The target is a PIN family toxin component of a toxin-antitoxin system from Methylococcaceae.

Target sequence: MPIAETKRIVVDTSLAISAAILPNSISAKAFSLALKKFQIVASDSTLAELVDVIYRQKFNKYLSDEARLEFLTLYAQSSEIVSVTSVITDCIDPKDNQFLALAIDAGASFILSGDPHLTGMNPYRGVAIVGPKYIVDKFK

Starting minibinder: EDFYEKVLKHVEKKADSFDDYDKKLFKQAQEVYEKILEVKAKGGVGSSAEYRKLNNEFLALLLEILKRIKERQ

The two are predicted to dock like this:
């Protein structure tokens, strides 16, 4: 297989959580491909949100504290941390603007998301905003 | 509050269960966090090997605490 420039991918928080709690899901398969075939990028704000969300009590039935930290370890280990300076307010859900800004500043080719507020903006300034099925079908 | 501070706070919630060795591990994780801050200040948010090594060390120390507590329950 020829060595090509590795494409960069943003993973939204809900997609990451779905991969963590449902290991046989389409989200987990897409996340595995993101780890294998892309360079995942993250920002301080997206990493902070991931911690906030993964420790919510509603996930206690899916994840022990050890499993939470193991997933956070994998995610942080696999991500390139990007300084985000772009200010974006285009998404109707204000919390999702951080993923748009990250994608622009990191030069990402994709945002992997199942959120219609984000996927409904596809394409965004040359960034493809796609669901897990698209990634699995195209990059398996 | 950044990723590392948030993680430290969640592990610290288990502090009533720490033995003396767990406390040493937690202090070591805090010291690794200080080194992470120094690396970030020098090179911005990093993809450097040093940053990744420190990140791995931070999380491994905290994971060891949680495993030790679980073994005593």
């Amino acid at each position: 297989m020829p060595i090509a420039e590795t494409k960069r991918i943003v993973v939204d928080t809900s997609l990451a959580i779905s991969a963590a709690i449902l290991p046989n899901s389409i989200s987990a398969k897409a996340f595995s491909l993101a780890l294998k075939k892309f360079q995942i990028v993250a920002s301080d704000s997206t990493l902070a949100e991931l911690v906030d969300v993964i420790y919510r009590q509603k996930f206690n039935k899916y994840l022990s504290d050890e499993a939470r930290l193991e997933f956070l370890t994998l995610y942080a280990q696999s991500s390139e941390i990007v300084s985000v300076t772009s200010v974006i307010t285009d998404c109707i859900d204000p919390k999702d603007n951080q993923f748009l800004a990250l994608a622009i500043d990191a030069g990402a080719s994709f945002i992997l998301s199942g959120d219609p507020h984000l996927t409904g903006m596809n394409p965004y300034r040359g960034v493809a905003i796609v669901g897990p099925k698209y990634i699995v079908d195209k990059f398996k | 509050e950044d990723f590392y501070e948030k993680v430290l706070k969640h592990v610290e919630k288990k502090a009533d269960s720490f033995d003396d060795y767990d406390k040493k591990l937690f202090k070591q994780a805090q010291e690794v966090y200080e080194k992470i801050l120094e690396v970030k200040a020098k090179g911005g948010v990093g993809s450097s090997a040093e940053y990744r090594k420190l990140n791995n060390e931070f999380l491994a120390l905290l994971l060891e605490i949680l495993k030790r507590i679980k073994e005593r329950q």

All structures and binding effects here were computed from predictions of the interface, and none were measured.

The first mutant combined V7A and K67M in the binder. In helix 1, Val7 had rested against target Val51, while Lys67 in helix 3 only grazed target Glu66 and Glu70. After these mutations, the binder was predicted to bind far more loosely, and the starting design remained the baseline. No reliable bound structure emerged. Shortening Val7 may have left a hydrophobic gap, but that was only a guess.

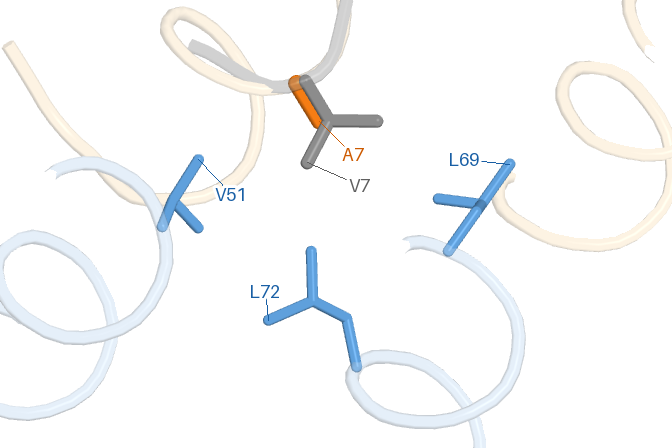
V7A near target Val51, Leu69 and Leu72, with the old side chain gray, the new one orange and target residues blue. Here and below, any dashes link polar atoms that lie close in one sampled model; the text goes by what most predictions agree on, which may be fewer bonds.

Next came L59F and K70R, both in helix 3. Leu59 had touched target Thr73, and Lys70 had just brushed target Glu66. Relative to the baseline, the pair strengthened the predicted association, and both were carried forward. Phe59 spread across target Leu69, Leu72, Thr73 and Ala76, and Arg70 formed a salt bridge with target Glu66. The broad ring plausibly filled a largely nonpolar patch that leucine had underused, though either mutation could have driven the gain.

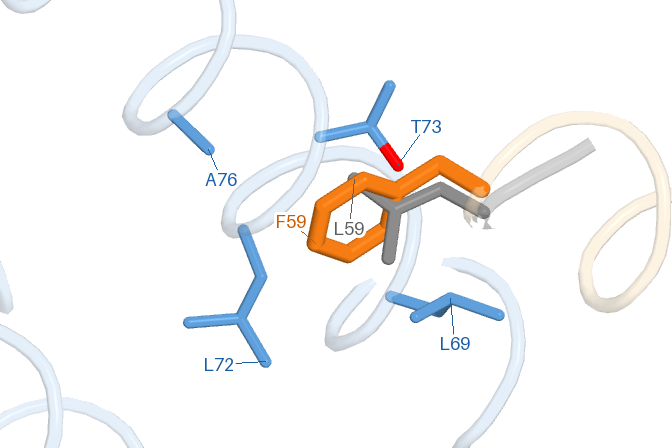
L59F with target Leu69, Leu72, Thr73 and Ala76.

F59M and K67A replaced that ring and trimmed a lysine lying at the fringe of target Glu66. When they were introduced, predicted binding declined. Met59 reached target Leu69 and Thr73 but not Leu72 or Ala76, and Ala67 stayed marginal. A flexible, narrow side chain probably covered this patch less well than a flat ring.

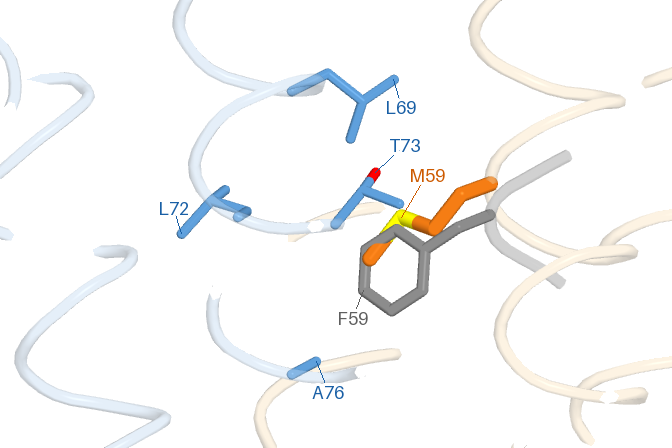
F59M beside target Leu69, Leu72, Thr73 and Ala76.

K6H was paired with Y51W. In helix 1, Lys6 had lain along target Ala48 and Val51 and formed a salt bridge with Asp52, while Tyr51 in helix 3 leaned on target Ile81. The modelled binder was much less potent at binding. Trp51 kept its contact, but His6 retained only the nonpolar ones. Being shorter and mostly uncharged, histidine was probably a poor partner for the aspartate.

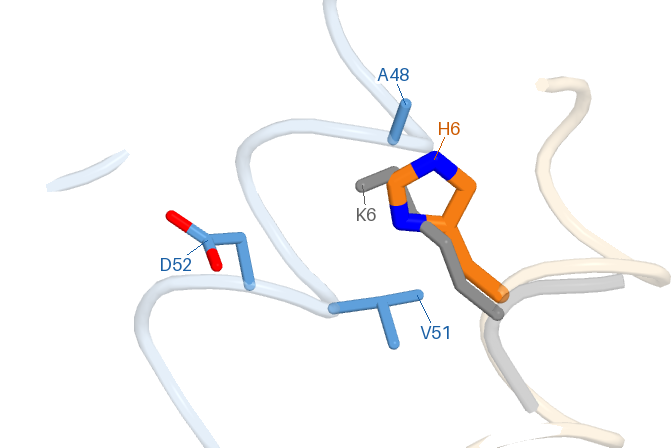
K6H with target Ala48, Val51 and Asp52.

K6T and V11Y changed the same lysine and a helix 1 valine that scarcely reached target Leu69. Under this pair, computed affinity moved downward. Thr6 touched only target Val51, while Tyr11 met target Leu69 and hydrogen-bonded to Thr73. The binder also shifted, separating its Val7 from target Val51 and its Lys14 from target Asp65. The new hydrogen bond apparently did not repay those losses.

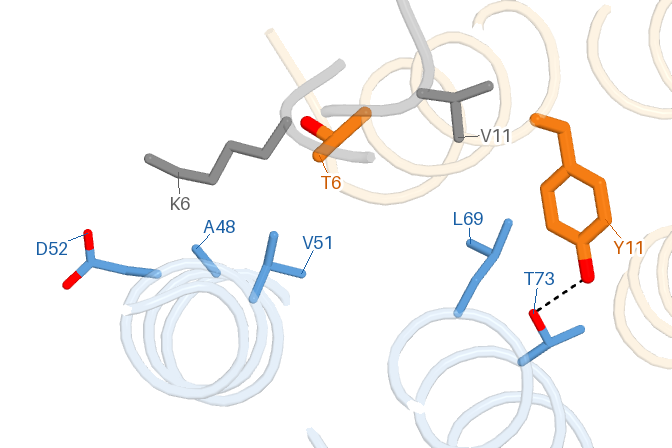
K6T and V11Y among target Ala48, Val51, Asp52, Leu69 and Thr73.

R52I and N55I altered helix 3, where Arg52 had skimmed target Gln77 and Asn55 had skimmed target Ala76 and Gln77. The predicted verdict was no real gain or loss, so the baseline stayed. Ile55 settled against target Ala76, and Ile52 found no lasting partner. Extra hydrophobicity seemed to offer little at this partly polar edge.

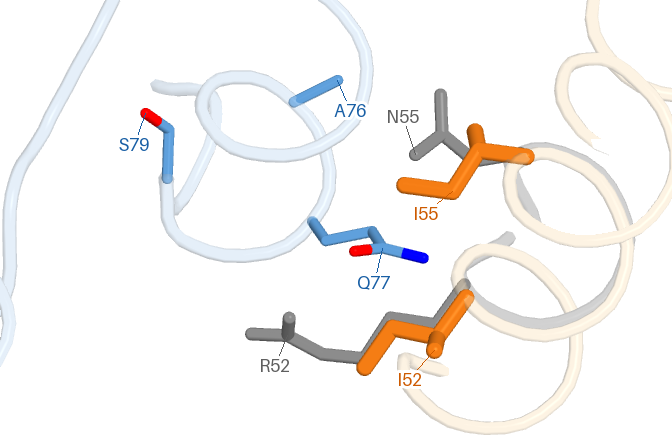
N55I and R52I near target Ala76, Gln77 and Ser79.

In the K14R and K24E mutant, the original Lys14 of helix 1 had a salt bridge to target Asp65, and Lys24 of helix 2 had no regular target contact. The binder was predicted to bind about as before. Arg14 preserved the salt bridge and Glu24 remained uninvolved, suggesting that either positive side chain could serve at position 14.

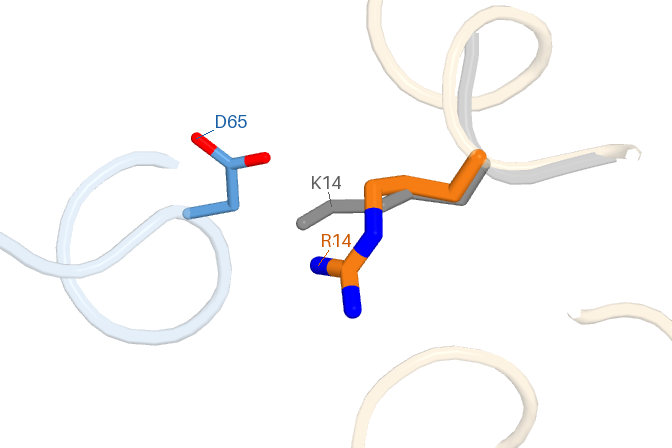
K14R with target Asp65.

Y51N and L66F exchanged the tyrosine on target Ile81 and a helix 3 leucine lying against target Glu66 and Leu69. They did not appreciably alter the predicted association. Asn51 lost touch with the target, while Phe66 kept leucine's partners and added target Asp65. Either the Ile81 contact mattered little or the larger ring compensated for it.

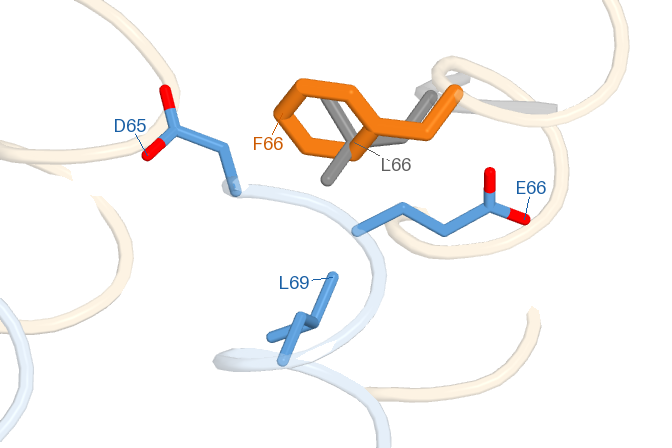
L66F against target Asp65, Glu66 and Leu69.

F3Y and L63F followed. Phe3 in helix 1 had nestled among target Leu47, Val51 and Ala76, and Leu63 in helix 3 against target Leu69, Glu70 and Thr73. With both introduced, predicted binding fell sharply. Tyr3 kept its neighbours and hydrogen-bonded to the backbone of target Leu72, but Phe63 left target Leu69 and Thr73 and lay against Glu66 and Glu70. Burying a hydroxyl or misplacing the ring at position 63 could each have been costly.

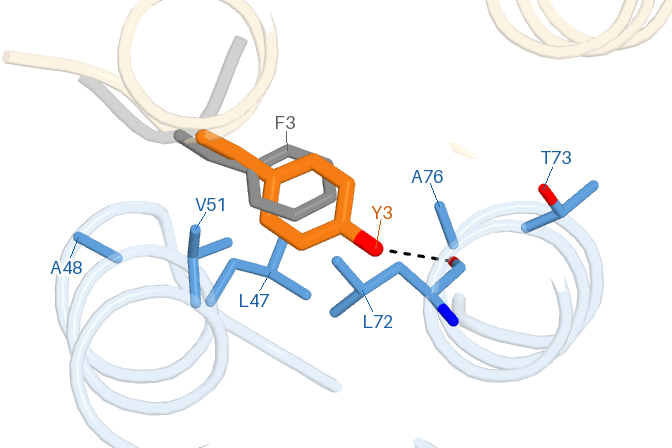
F3Y among target Leu47, Ala48, Val51, Leu72, Thr73 and Ala76.

F3V and K6R changed the neighbouring binder residues that shared target Val51, with Lys6 also bridging to target Asp52. The model suggested a far less potent binder. Val3 reached only target Leu47, and Arg6 kept target Ala48 and the salt bridge but lost Val51. Charge pairing alone evidently could not rescue a mutant with so much less hydrophobic coverage.

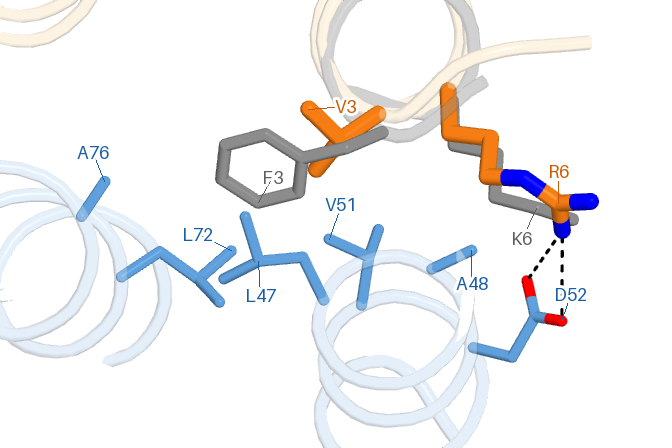
K6R and F3V with target Leu47, Ala48, Val51, Asp52, Leu72 and Ala76.

Y4I and R70Y replaced a helix 1 tyrosine that grazed target Ile81 and the arginine paired with target Glu66. Computed affinity moved steeply downward. The complex could not be placed with confidence, so there were no contacts to explain why. Tyrosine could not have supplied arginine's charge, and Tyr4 may have supported the binder's own fold.

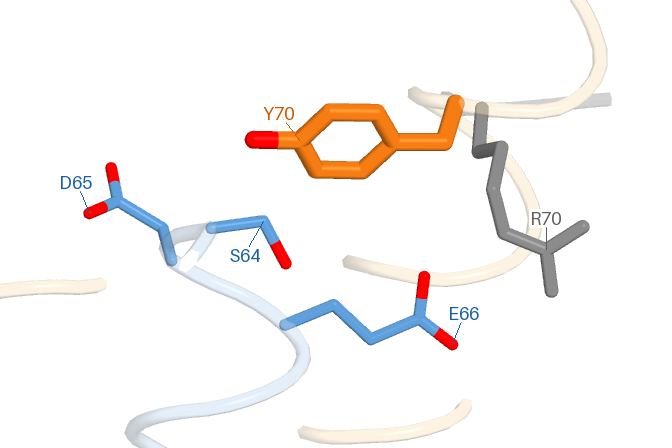
R70Y laid onto the baseline pose, near target Ser64, Asp65 and Glu66.

R52I and L66F were then tried together, replacing the arginine near target Gln77 and the leucine on target Glu66 and Leu69. This variant was predicted to neither gain nor lose much. Ile52 again made no consistent contact, and Phe66 again added target Asp65. Position 66 appeared to accept a larger hydrophobe without profiting from it.

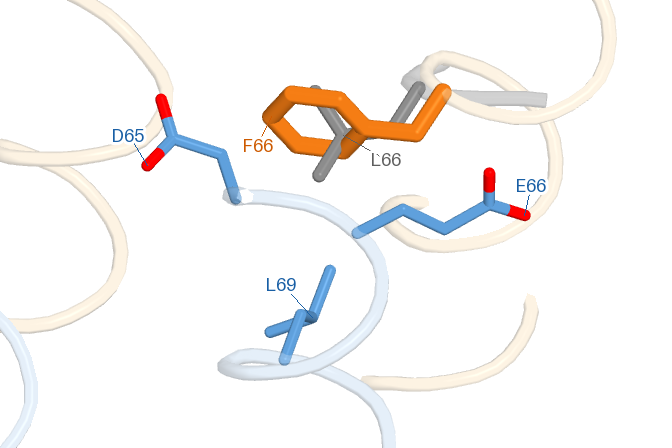
L66F beside target Asp65, Glu66 and Leu69.

K6S and N56Y removed the lysine bridging to target Asp52 and a helix 3 asparagine hydrogen-bonded to target Gln77. Afterwards, the binder was expected to bind more loosely. Ser6 touched only target Val51. Tyr56 held target Gln77 through a backbone hydrogen bond, and binder Arg52 and Asn55 bonded to it too. Those additions seemingly failed to offset the missing reach and charge at position 6.

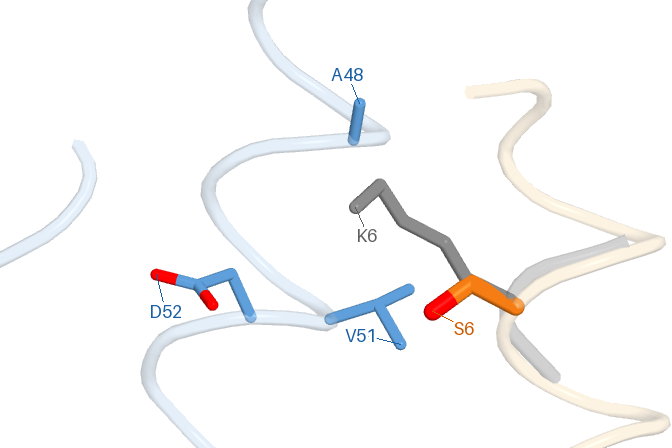
K6S with target Ala48, Val51 and Asp52.

K6L and K40Y each replaced a salt-bridging lysine, Lys6 to target Asp52 and Lys40, in helix 2, to target Asp44. They greatly weakened the predicted association. Leu6 preserved the contacts with target Ala48 and Val51, and Tyr40 merely brushed target Ile81. Both salt bridges were gone, suggesting that nonpolar contact was no substitute along this acidic stretch.

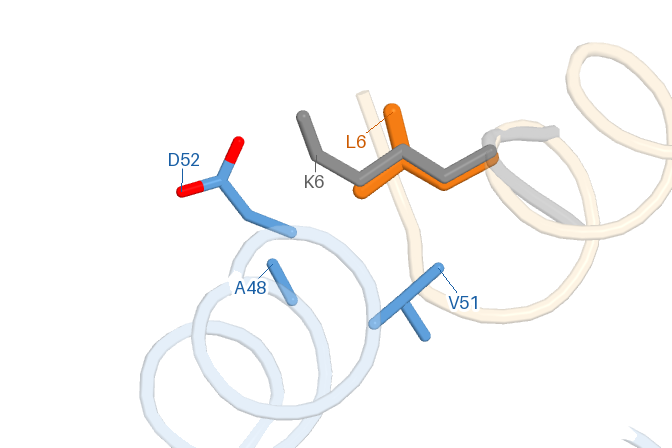
K6L near target Ala48, Val51 and Asp52.

V11L and L63K changed the valine at the edge of target Leu69 and the leucine on target Leu69, Glu70 and Thr73. With them in place, modelled binding declined. Leu11 now reached target Leu69, and Lys63 formed a salt bridge with target Glu70 but lost Thr73. Binder Asn56 also let go of target Gln77, and Phe59 of target Ala76. The new charge pair may have come at the expense of the fit along helix 3.

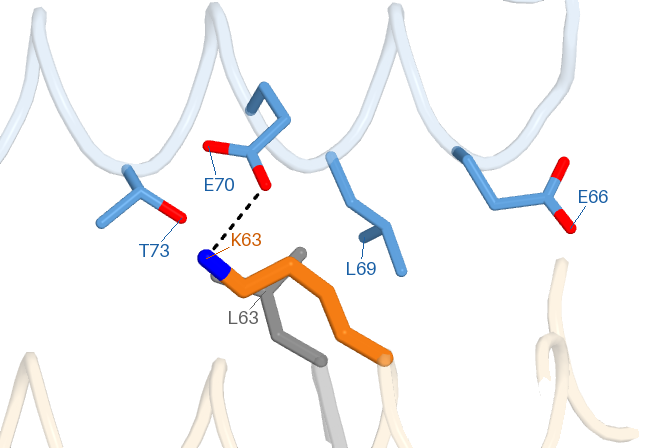
L63K with target Glu66, Leu69, Glu70 and Thr73.

L63M and L66E replaced the helix 3 leucines that flanked target Leu69. This mutant was predicted to be less potent at binding. Met63 lost target Thr73, and Glu66 on the binder sat close to target Asp65. Repulsion between those acids was a plausible cause, as was the poorer fit at position 63.

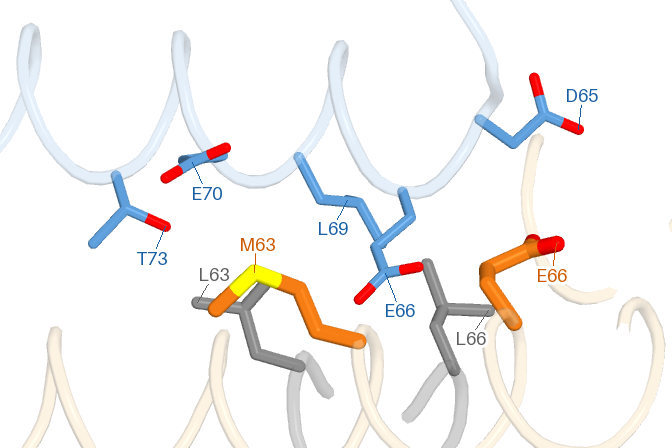
L63M and L66E among target Asp65, Glu66, Leu69, Glu70 and Thr73.

L63K returned with R70Y, changing the leucine that reached target Thr73 and the arginine bridging to target Glu66. Expected affinity moved downward. Lys63 again traded target Thr73 for a salt bridge to Glu70, while Tyr70 lay against target Glu66 without a charge to offer. Every replacement of Leu63 had lost the threonine contact, hinting that leucine's shape mattered.

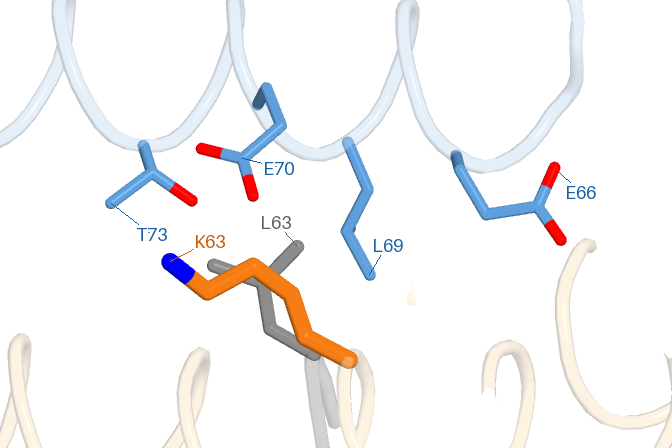
L63K beside target Glu66, Leu69, Glu70 and Thr73.

F3Y and F59L altered the binder phenylalanines that met at target Ala76, Phe3 from the Leu47 and Val51 side and Phe59 from the Leu69, Leu72 and Thr73 side. The variant was dropped, with far worse predicted binding. Tyr3 moved from target Ala76 toward Ala48, and Leu59 kept only target Thr73. Uncovering this hydrophobic centre probably did the damage.

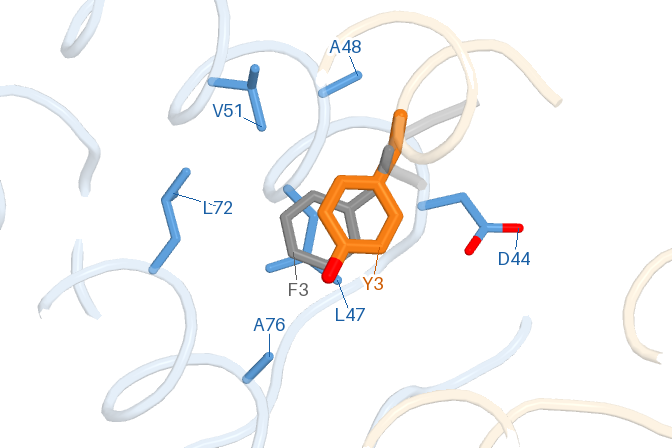
F3Y with target Asp44, Leu47, Ala48, Val51, Leu72 and Ala76.

E1M and N55Q changed the N-terminal glutamate, which had no persistent target contact, and the asparagine skimming target Ala76 and Gln77. After these mutations, the binder was predicted to bind tighter, and both were kept. Met1 only brushed target Ala48, but Gln55 lay fully against target Ala76 and Gln77. Binder Arg52 now hydrogen-bonded to the backbone of target Ala76, Gln77 and Ser79. Glutamine's extra length may have helped seat this edge, and removing a negative charge near an acidic surface may also have contributed.

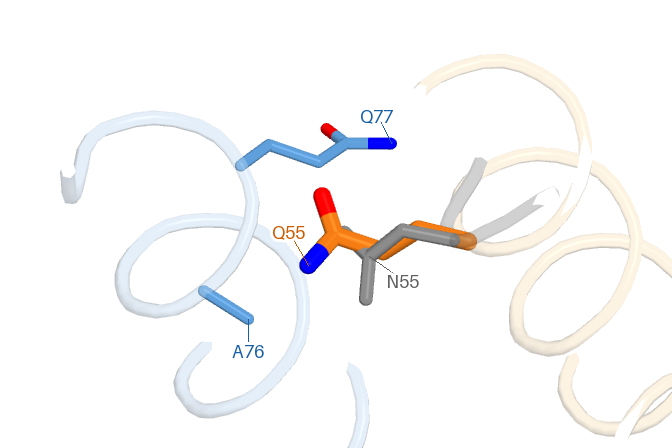
N55Q with target Ala76 and Gln77.

That mutant was the best overall. It carried E1M, N55Q, L59F and K70R, and its predicted binding was far better than the starting design's, with a confidently modelled interface.

Final sequence: MDFYEKVLKHVEKKADSFDDYDKKLFKQAQEVYEKILEVKAKGGVGSSAEYRKLQNEFFALLLEILKRIRERQ

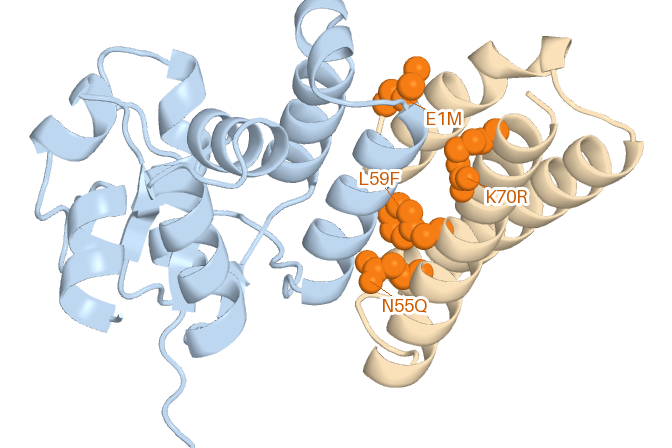
The final complex, with the target pale blue, the binder pale orange and side chains that differ from the start as orange spheres.

Although mutations always came in pairs, the predictions favored a consistent pattern of hydrophobic coverage bordered by positive charge. At the centre, they favored phenylalanine at binder positions 3 and 59 over target Leu47, Val51, Leu69, Leu72, Thr73 and Ala76. Val7 and Leu63 supported these, with leucine or phenylalanine at 66.

Around that centre, the favored binder residues were Lys6 for target Asp52, lysine or arginine at 14 for target Asp65, Lys40 for target Asp44 and Arg70 for target Glu66. Lys6 seemed especially well suited because it offered both a nonpolar stem and a charged tip. Near target Gln77, the best design used polar Arg52, Gln55 and Asn56.

The predictions argued against shrinking either central ring, adding a hydroxyl at position 3, replacing Lys6 or Leu63, giving up salt bridges for uncharged contacts, or placing an acid beside target Asp65.